# Designing a nanobody against a MarR-type protein

The target is a MarR-type helix-turn-helix protein from Sphingomonadales. The binding site is mostly helical, with one short loop, and mixes hydrophobic and charged side chains.

Target sequence: MEKKDDSQVASDQVEILVDLLKVATKIGRPMRDGVADPEDVSVTELRILLALGGEGALAGIDLAELMAMQPMNVSRALNSLEALGLVELTDNENNRRRKPYQLSKAGRTKFKKMNERMSEVATFVFGKLNQSELRQVDKILRKIEGRLNEWESPPELQHVPRA

Starting nanobody: QVQLQESGGGLVQPGGSLRLSCAASGDDIDLYIMGWYRQAPGHQRELVAVKNLNDGDTYTESVKGRFTISRDNARKMVYLQMNSLKPEDTAVYYCNARRGWFRRGLTGRSEYWGQGTQVTVSS

Here is the predicted structure of the unmutated complex.
């Protein structure tokens, strides 16, 4: 039985990368249909509510970093959520330019309902996996996320033409 | 900051029952996923039960049907009702609180532990 060479390993990795992107895209519909739409929030608003409920109070810049989102999109969604009465600025005086947002009382209720819906979606999405497979998926996702956090622009990208 | 204090441990005969209590203090306790873990001498700490934010409770296989986790948000209490106790359940039981889904690799502390309460099931 022959060992795969570096060229074959790289080809296999590209195929797995494409599959990961496809799966991530396809999960979007159950999340919209099963969680965001029933709670009358956008997908961006959903992600912010999940982050504040799961992590506690966060400033807009911290939310943008956490969720790998453009700060302007986060700021716009926060303004919308505040207008809906679901989030509010804290009275934290440590940094007046980066005051954290937190869930309002209504936002906490919404977050708990979203958690119920998330459990239903997760049960559907992962329902064909046994416990060993679930642990393996979790382990693999932790490794990949850790590697992605190490990303730095390769030197050759610094020479990309600007035309 | 969250602080957790367990109580209700003790010595009990096989087949007996105990109810462990965990008093939580701090902000946003109702948003924390609460759980019970245990550690026997010479063993690693292991999960016993988790009370999620929704109705879905999780139990390790060896305690299913015998243990029940419950929560009283008004009193900021989490309980573990332990029935049909066996010598194998002898351990220090720890209350745990964690806050969600981004705890891995993020800033700030998102997981807290109590100091533990001893449960001894003597033959």
């Amino acid at each position: 039985m022959e060992k795969k060479d570096d060229s074959q390993v790289a080809s296999d990795q590209v195929e797995i990368l494409v599959d990961l992107l496809k799966v991530a895209t396809k999960i979007g519909r159950p999340m919209r249909d099963g969680v965001a739409d029933p709670e009358d929030v956008s997908v961006t608003e959903l992600r912010i509510l999940l982050a504040l409920g799961g992590e506690g109070a966060l400033a807009g810049i911290d939310l943008a970093e956490l969720m790998a989102m453009q700060p302007m999109n986060v700021s716009r969604a926060l303004n919308s959520l505040e207008a809906l009465g679901l989030v509010e600025l804290t009275d934290n005086e440590n940094n007046r330019r980066r005051k954290p947002y937190q869930l309002s009382k209504a936002g906490r209720t919404k977050f708990k309902k979203m958690n119920e819906r998330m459990s239903e979606v997760a049960t559907f999405v992962f329902g064909k996996l046994n416990q060993s497979e679930l642990r393996q998926v979790d382990k693999i996702l932790r490794k990949i996320e850790g590697r992605l956090n190490e990303w730095e622009s390769p030197p050759e990208l610094q020479h990309v033409p600007r035309a | 900051q969250v602080q957790l204090q367990e109580s209700g441990g003790g010595l009990v005969q096989p087949g007996g029952s105990l109810r462990l209590s965990c008093a939580a203090s701090g902000d946003d306790i109702d948003l924390y996923i609460m759980g019970w873990y245990r550690q026997a001498p010479g063993h690693q700490r292991e999960l016993v039960a988790v009370k999620n934010l929704n109705d879905g409770d999780t139990y390790t296989e060896s305690v299913k049907g015998r243990f029940t986790i419950s929560r009283d948000n008004a009193r900021k209490m989490v309980y573990l009702q332990m029935n049909s106790l066996k010598p194998e359940d002898t351990a220090v039981y720890y209350c745990n609180a964690r806050r969600g889904w981004f705890r891995r690799g993020l800033t700030g502390r998102s997981e807290y532990w109590g100091q533990g309460t001893q449960v001894t099931v003597s033959s």

All structures and binding outcomes here come from computation, not measurement. Residues are numbered sequentially along each chain, without an antibody numbering scheme. Each step modifies the best design so far and is compared with it; the substituted residues are always the binder's.

## Step 1: arginine in place of Asn54, lysine in place of Phe102

Asn54, in CDR2, rests against the target's Glu116, and Phe102, in CDR3, against its Ala51 and Glu55. How does this pair change predicted affinity?

Prediction: It probably lowers it sharply. No reliable pose emerges. Both new charges could complement glutamates, but lysine may be a poor substitute for a packed ring.

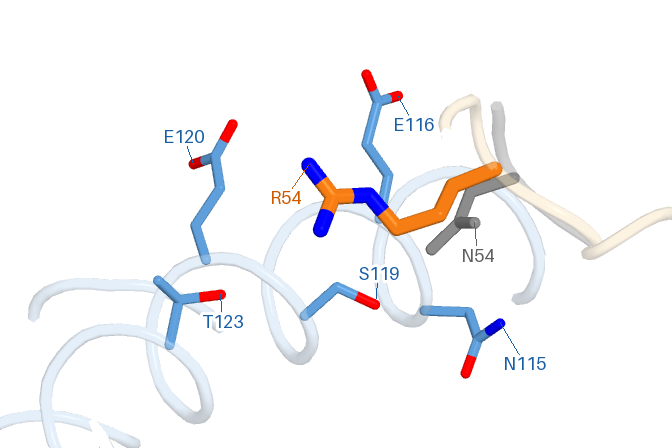
Arginine (orange) in place of Asn54 (gray), with the target's Asn115, Glu116 and Glu120 (blue). The close-ups each come from a single predicted structure, whose polar contacts are dashed; the discussion ignores those that don't recur across predictions.

## Step 2: tyrosine in place of Asp28, tryptophan in place of Leu31, asparagine in place of Phe102

In CDR1, Asp28 forms a salt bridge with the target's Arg108, while Leu31 lies against its Arg108 and Phe111. Phe102 meets its Ala51 and Glu55. Estimate whether these substitutions improve, impair or maintain binding.

Prediction: They likely impair it severely. The model cannot place the binder with confidence. The lost charge pair, tryptophan's bulk or the missing ring could each contribute.

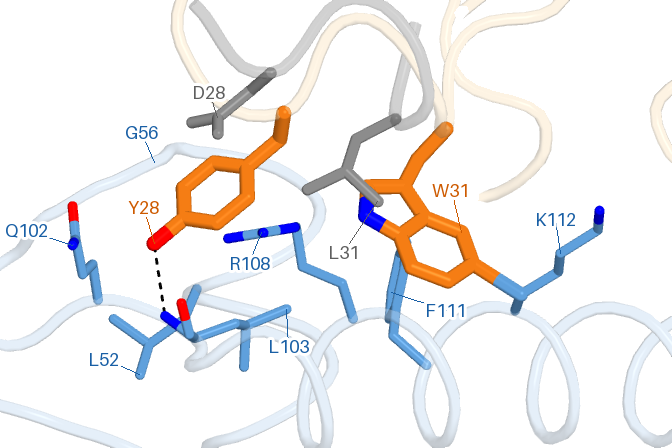
Tyrosine in place of Asp28 and tryptophan in place of Leu31, with the target's Arg108 and Phe111.

## Step 3: serine in place of Leu53, isoleucine in place of Phe102, methionine in place of Leu106

Leu53 contacts the target's Phe111 and Asn115, Phe102 its Ala51 and Glu55, and Leu106 its Glu55 and Leu66. Does this variant retain less predicted affinity than the best design so far?

Prediction: Yes, far less. Its position is uncertain, though serine plausibly offers too little nonpolar surface to cover the target's Phe111.

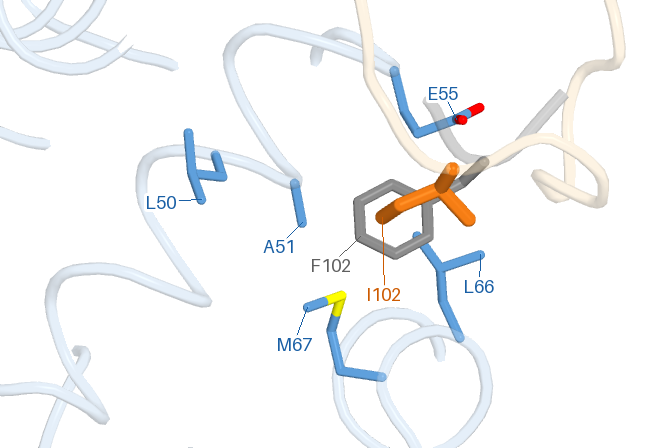
Isoleucine in place of Phe102, with the target's Ala51, Glu55 and Leu66.

## Step 4: glutamate in place of Leu31 and Trp101, threonine in place of Gly100

Leu31 leans on the target's Arg108 and Phe111, Gly100 grazes its Gly54, and Trp101 sits against its Leu50, Asn115 and Met118. Does this variant lose predicted affinity?

Prediction: Yes, much is lost. No dependable pose remains, perhaps because carboxylates are costly to bury against hydrophobic side chains.

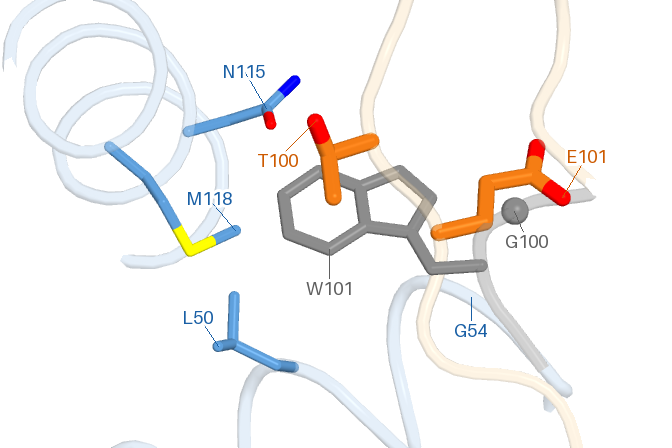
Threonine in place of Gly100 and glutamate in place of Trp101, with the target's Leu50, Gly54 and Met118.

## Step 5: glutamate in place of Arg99, tyrosine in place of Phe102

Arg99 hydrogen-bonds to the backbone of the target's Gly53 and touches its Gly54. Phe102 lies against its Ala51 and Glu55. How does this pair change predicted affinity?

Prediction: It probably lowers it greatly. The pose is unresolved. Tyrosine adds only a hydroxyl, whereas glutamate cannot donate to a backbone carbonyl as arginine can, making it the likelier cause.

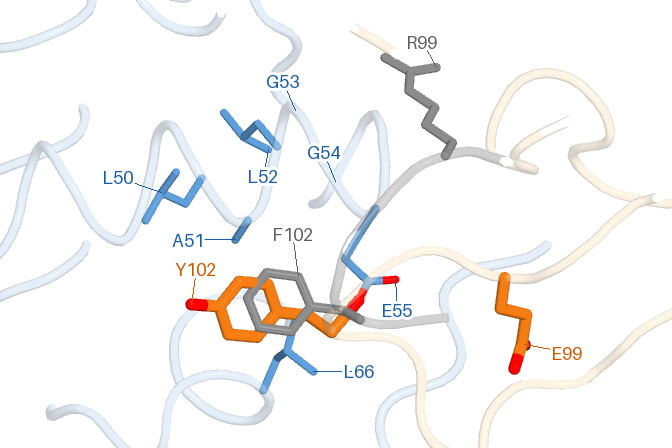
Glutamate in place of Arg99 and tyrosine in place of Phe102, with the target's Gly53, Gly54 and Glu55.

## Step 6: arginine in place of Asn54, tyrosine in place of Arg104

Asn54 touches the target's Glu116, and Arg104 presses against its like-charged Arg142. Estimate whether this pair improves, impairs or maintains binding.

Prediction: It likely impairs it badly. There is no trustworthy pose to explain why. Arg54 also appeared in step 1, but is never tested alone.

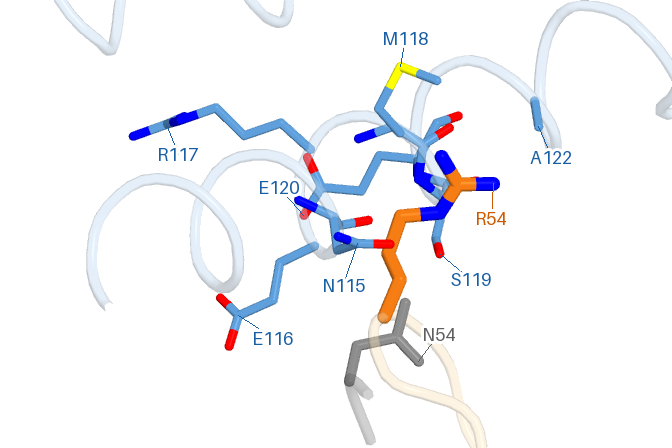
Arginine in place of Asn54, laid onto the earlier design's pose, with the target's Glu116 and Ser119.

## Step 7: histidine in place of Asp28, threonine in place of Leu53, tyrosine in place of Phe102

Asp28 pairs with the target's Arg108, Leu53 meets its Phe111 and Asn115, and Phe102 its Ala51 and Glu55. Does this variant retain less predicted affinity than the best design so far?

Prediction: Yes, much less. No convincing arrangement is found. Giving up an acid and shortening a hydrophobic side chain may weaken two neighboring anchors at once.

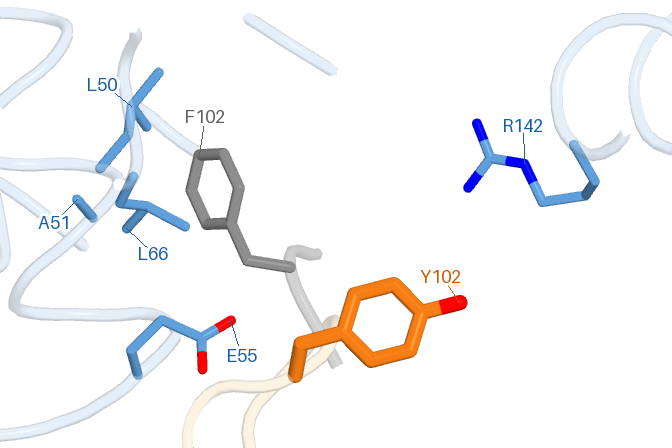
Tyrosine in place of Phe102, laid onto the earlier design's pose, with the target's Ala51 and Glu55.

## Step 8: phenylalanine in place of Leu31, leucine in place of Phe102, proline in place of Arg104

Leu31 contacts the target's Arg108 and Phe111, Phe102 its Ala51 and Glu55, and Arg104 its Arg142. Does this variant lose predicted affinity?

Prediction: Yes, heavily. The binder finds no clear placement. A ring may crowd position 31, or proline may distort CDR3.

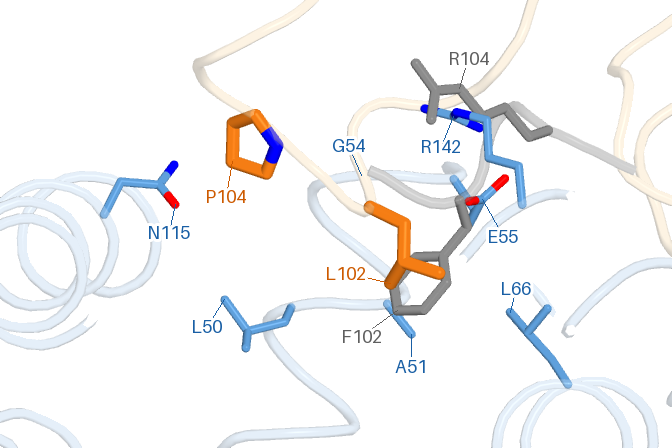
Leucine in place of Phe102 and proline in place of Arg104, with the target's Ala51, Glu55 and Arg142.

## Step 9: asparagine in place of Asp28 and Phe102

Asp28 makes its salt bridge to the target's Arg108, and Phe102 covers its Ala51 and Glu55. How does this pair change predicted affinity?

Prediction: It probably lowers it. Asn28 hydrogen-bonds to the target's Arg108 and Leu52 backbone, while Asn102 only brushes its Glu55. The binder's Arg99 also loses its backbone bond. The new hydrogen bonds apparently cannot repay the lost charge and packing, so the starting design stays.

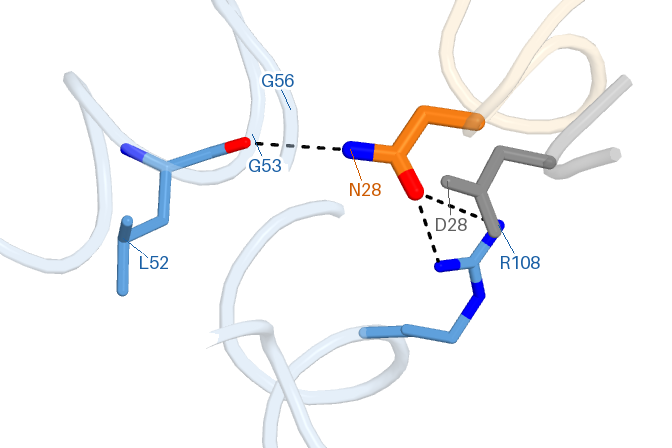
Asparagine in place of Asp28, with the target's Leu52 and Arg108.

## Step 10: tyrosine in place of Trp101 and Phe102, glutamate in place of Arg104

Trp101 rests on the target's Leu50, Asn115 and Met118, Phe102 on its Ala51 and Glu55, and Arg104 on its Arg142. Estimate whether these substitutions improve, impair or maintain binding.

Prediction: They likely improve it, and all three are carried forward. Tyr101 keeps the target's Leu50 and Met118, adds its Phe111 and hydrogen-bonds to its Asn115. Tyr102 reaches the target's Leu66 and bonds through its own backbone to Glu55. Glu104 hydrogen-bonds to the target's Asn149, and the binder's Gly100 gains a backbone bond to the target's Gly54.

Rings that both pack and hydrogen-bond seem to suit this mixed surface, and removing a repulsion may help, but no single substitution can be credited.

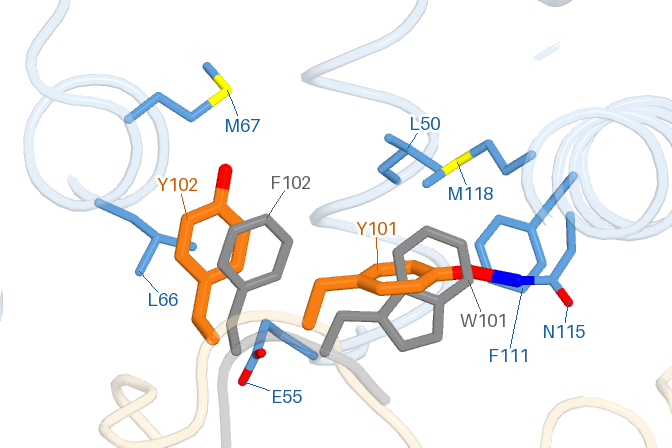
Tyrosine in place of Trp101 and Phe102, with the target's Leu50, Glu55, Leu66, Phe111 and Asn115.

## Step 11: threonine in place of Ile33, leucine in place of Tyr102, glutamine in place of Glu104

Ile33 skims the target's Asn115, Tyr102 engages its Ala51, Glu55 and Leu66, and Glu104 bonds to its Asn149. Does this variant retain less predicted affinity than the best design so far?

Prediction: No, it retains about the same. Leu102 still lies against the target's Glu55 and Leu66, while Thr33 and Gln104 make no lasting contact. Neither the ring at 102 nor the Asn149 bond appears essential here. The step 10 design stays.

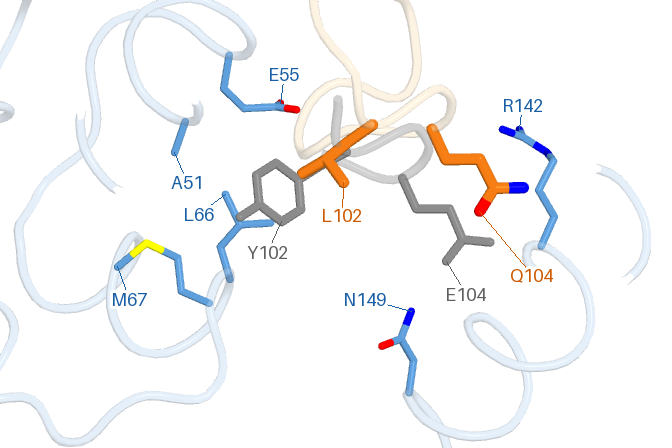
Leucine in place of Tyr102 and glutamine in place of Glu104, with the target's Glu55, Leu66 and Asn149.

## Step 12: threonine in place of Asp30 and Ser110, glycine in place of Thr107

Asp30 forms salt bridges with the target's Arg108 and Lys112. Thr107 grazes its Glu55, and Ser110 has no stable contact. Does this variant lose predicted affinity?

Prediction: Yes, a great deal. No credible pose survives. The lost salt bridges are the obvious suspect, although glycine could also loosen CDR3.

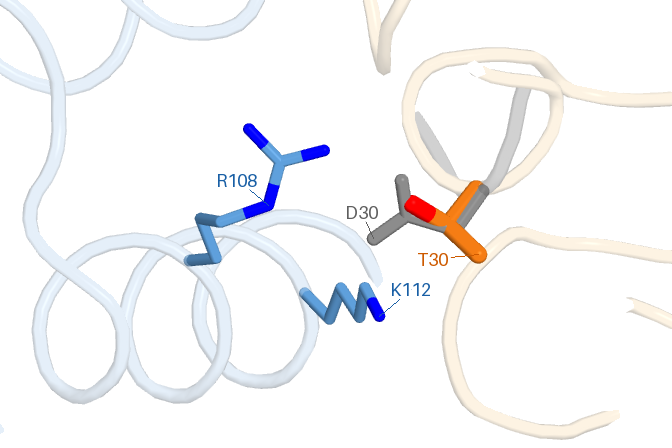
Threonine in place of Asp30, laid onto the earlier design's pose, with the target's Arg108 and Lys112.

## Step 13: arginine in place of Tyr101, histidine in place of Arg103, lysine in place of Thr107

Tyr101 engages the target's Leu50, Phe111, Asn115 and Met118. Arg103 pairs with its Asp138 but crowds its Arg142, and Thr107 brushes its Glu55. How does this trio change predicted affinity?

Prediction: It probably lowers it. The pose shifts: Arg101 makes no consistent contact, His103 moves to the target's Ala51 and Leu66, and Lys107 only skims its Glu55. The binder's Tyr102 slides onto the target's Leu50 and Met118, suggesting that this patch prefers a ring to a charge.

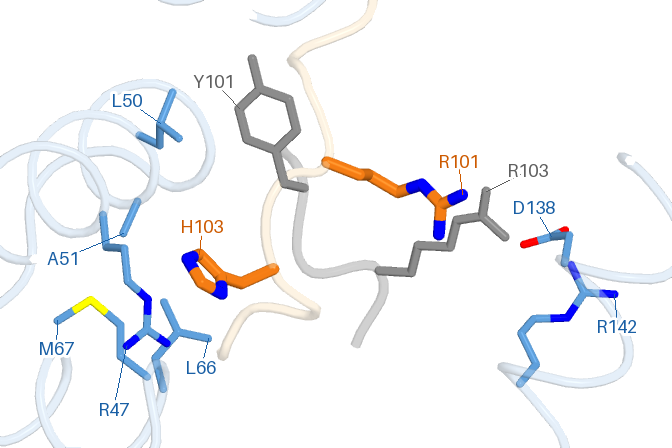
Arginine in place of Tyr101 and histidine in place of Arg103, with the target's Leu50, Leu66 and Asp138.

## Step 14: tyrosine in place of Leu53, aspartate in place of Gly100

Leu53 nestles against the target's Phe111, Lys112 and Asn115, and Gly100 bonds backbone to backbone with its Gly54. Estimate whether this pair improves, impairs or maintains binding.

Prediction: It likely impairs it severely. Tyr53 keeps the same partners, but Asp100 loses the backbone bond and merely grazes the target's Phe111 and Asn115. The binder's Asn54 also leaves the target's Lys112. A side chain at 100 may prevent close backbone approach.

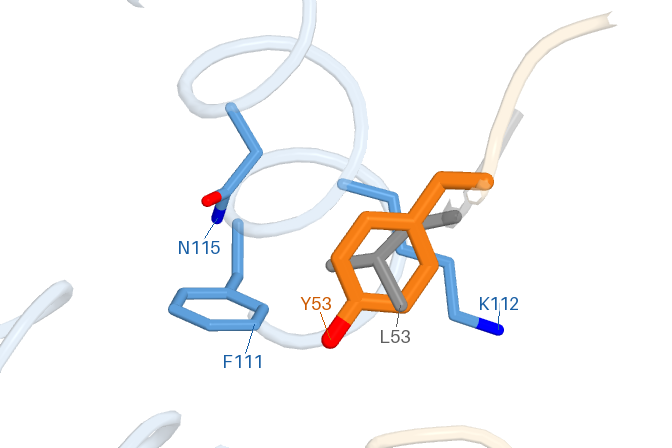
Tyrosine in place of Leu53, with the target's Phe111, Lys112 and Asn115.

## Step 15: valine in place of Leu53, arginine in place of Tyr102

Leu53 contacts the target's Phe111, Lys112 and Asn115, and Tyr102 its Ala51, Glu55 and Leu66. Does this variant retain less predicted affinity than the best design so far?

Prediction: Yes, far less. The model settles on no firm pose. Valine may be too short, and arginine may sit poorly beside the target's Leu66.

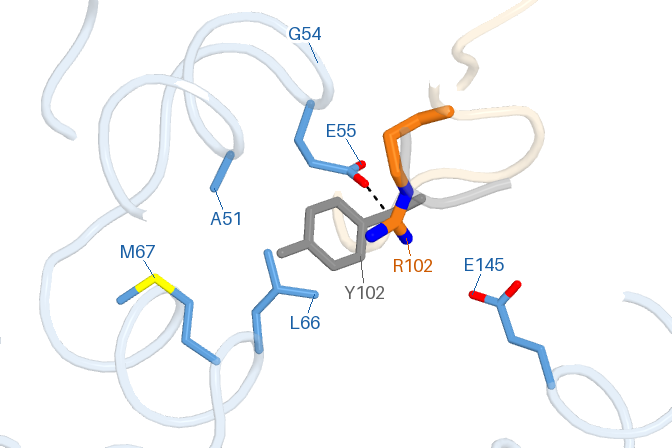
Arginine in place of Tyr102, with the target's Ala51, Glu55 and Leu66.

## Step 16: glutamine in place of Arg103, proline in place of Leu106

Arg103 pairs with the target's Asp138 while pressing on its Arg142. Leu106 now touches its Asp62. Does this variant lose predicted affinity?

Prediction: No, it gains affinity, and both substitutions are carried forward. Gln103 hydrogen-bonds to the backbone of the target's Arg142, and Pro106 rests on its Glu55 and Leu58. The binder's Tyr101 and Thr107 add hydrogen bonds to the target's Glu55 and Gly54, respectively, though Tyr101 leaves its Met118. Glutamine may relieve repulsion while proline steadies CDR3.

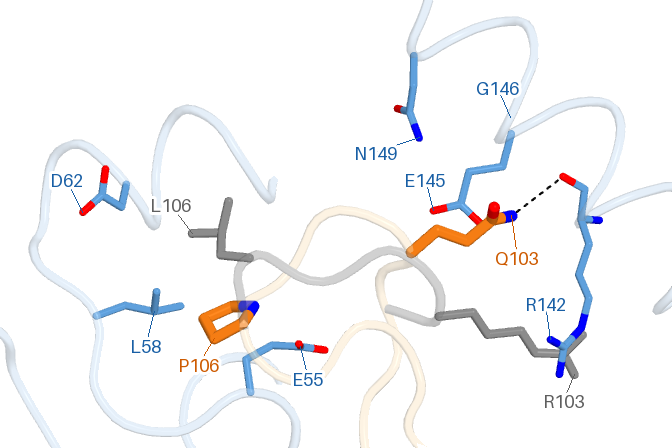
Glutamine in place of Arg103 and proline in place of Leu106, with the target's Glu55, Leu58 and Arg142.

## Step 17: phenylalanine in place of Tyr102, arginine in place of Glu104

Tyr102 lies against the target's Glu55, Leu66 and Met67. Glu104 touches its Leu66 and bonds to its Asn149, close to the like-charged Glu145. How does this pair change predicted affinity?

Prediction: It probably lowers it sharply. Phe102 keeps the backbone bond to the target's Glu55 and packs against its Leu50, Ala51 and Leu66. Arg104 pairs with the target's Asp138 but crowds its Arg142. The binder's Tyr101, Pro106 and Thr107 each lose a contact, so the salt bridge may come at the expense of the loop's fit.

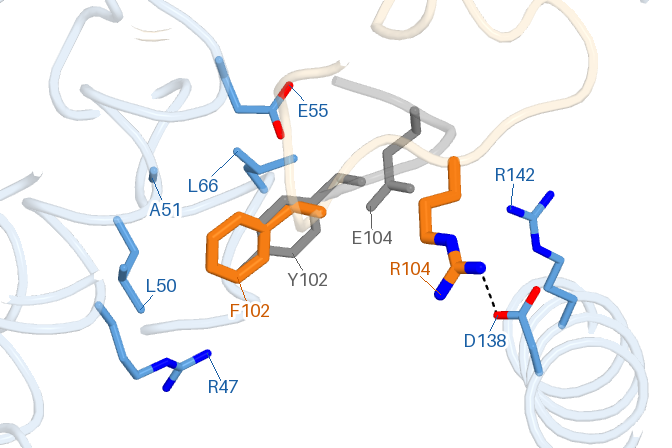
Phenylalanine in place of Tyr102 and arginine in place of Glu104, with the target's Leu66, Asp138 and Arg142.

## Step 18: lysine in place of Arg99, arginine in place of Gly100, tyrosine in place of Gly105

Arg99 bonds to the target's backbone at Gly53 and Gly54, Gly100 bonds to its Gly54, and Gly105 skims its Glu55 and Leu66. Estimate whether these substitutions improve, impair or maintain binding.

Prediction: They likely impair it greatly. No reliable pose forms. Lysine lacks arginine's forked hydrogen-bonding group, and bulky replacements for both glycines may not fit.

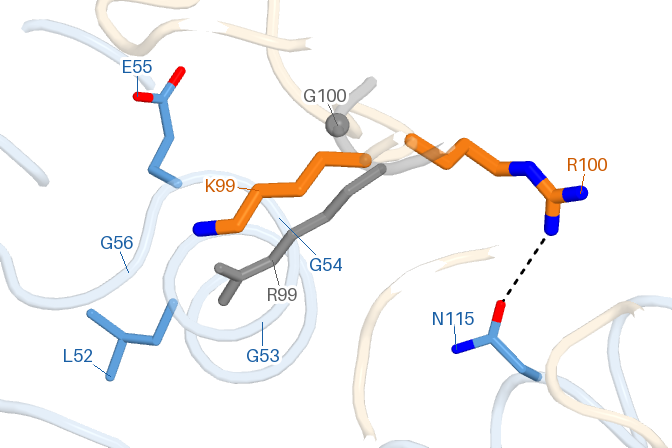
Lysine in place of Arg99 and arginine in place of Gly100, with the target's Gly53 and Gly54.

## The resulting design

The best design overall comes from step 16 and carries Tyr101, Tyr102, Gln103, Glu104 and Pro106. It is predicted to bind far better than the start, with moderate confidence in the modelled interface.

Final nanobody: QVQLQESGGGLVQPGGSLRLSCAASGDDIDLYIMGWYRQAPGHQRELVAVKNLNDGDTYTESVKGRFTISRDNARKMVYLQMNSLKPEDTAVYYCNARRGYYQEGPTGRSEYWGQGTQVTVSS

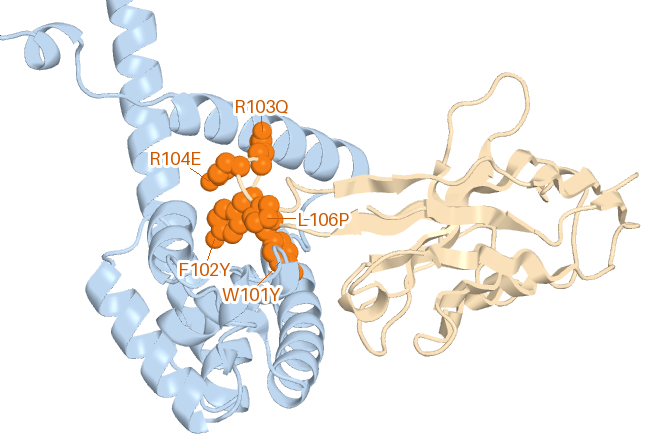
The final complex, with the target pale blue, the binder pale orange and side chains that differ from the start as orange spheres.

## What this target wants

Since every step combines substitutions, these preferences are inferences. In CDR1 and CDR2, the predictions favor acids at binder positions 28 and 30, facing the target's Arg108 and Lys112, and leucines at 31 and 53 against its Phe111.

In CDR3, they favor Arg99, a bare Gly100, Pro106 and Thr107 gripping the target from Gly53 to Leu58, largely through backbone hydrogen bonds. Position 101 suits a tyrosine that covers the target's Leu50 and Phe111 and bonds to its Asn115. Position 102 suits tyrosine or leucine against the target's Glu55 and Leu66. Near the target's Arg142 and Asn149, the predictions favor glutamine at 103 and glutamate or glutamine at 104.

They disfavor removing the CDR1 acids, shrinking Leu53, adding a side chain at 100, or putting charges at 101 or 102. Arginine at 103 or 104 also looks less suitable, although the final design's Arg109 pairs with the target's Asp138 beside Arg142, so a positive charge there seems tolerable when it comes from elsewhere in the loop.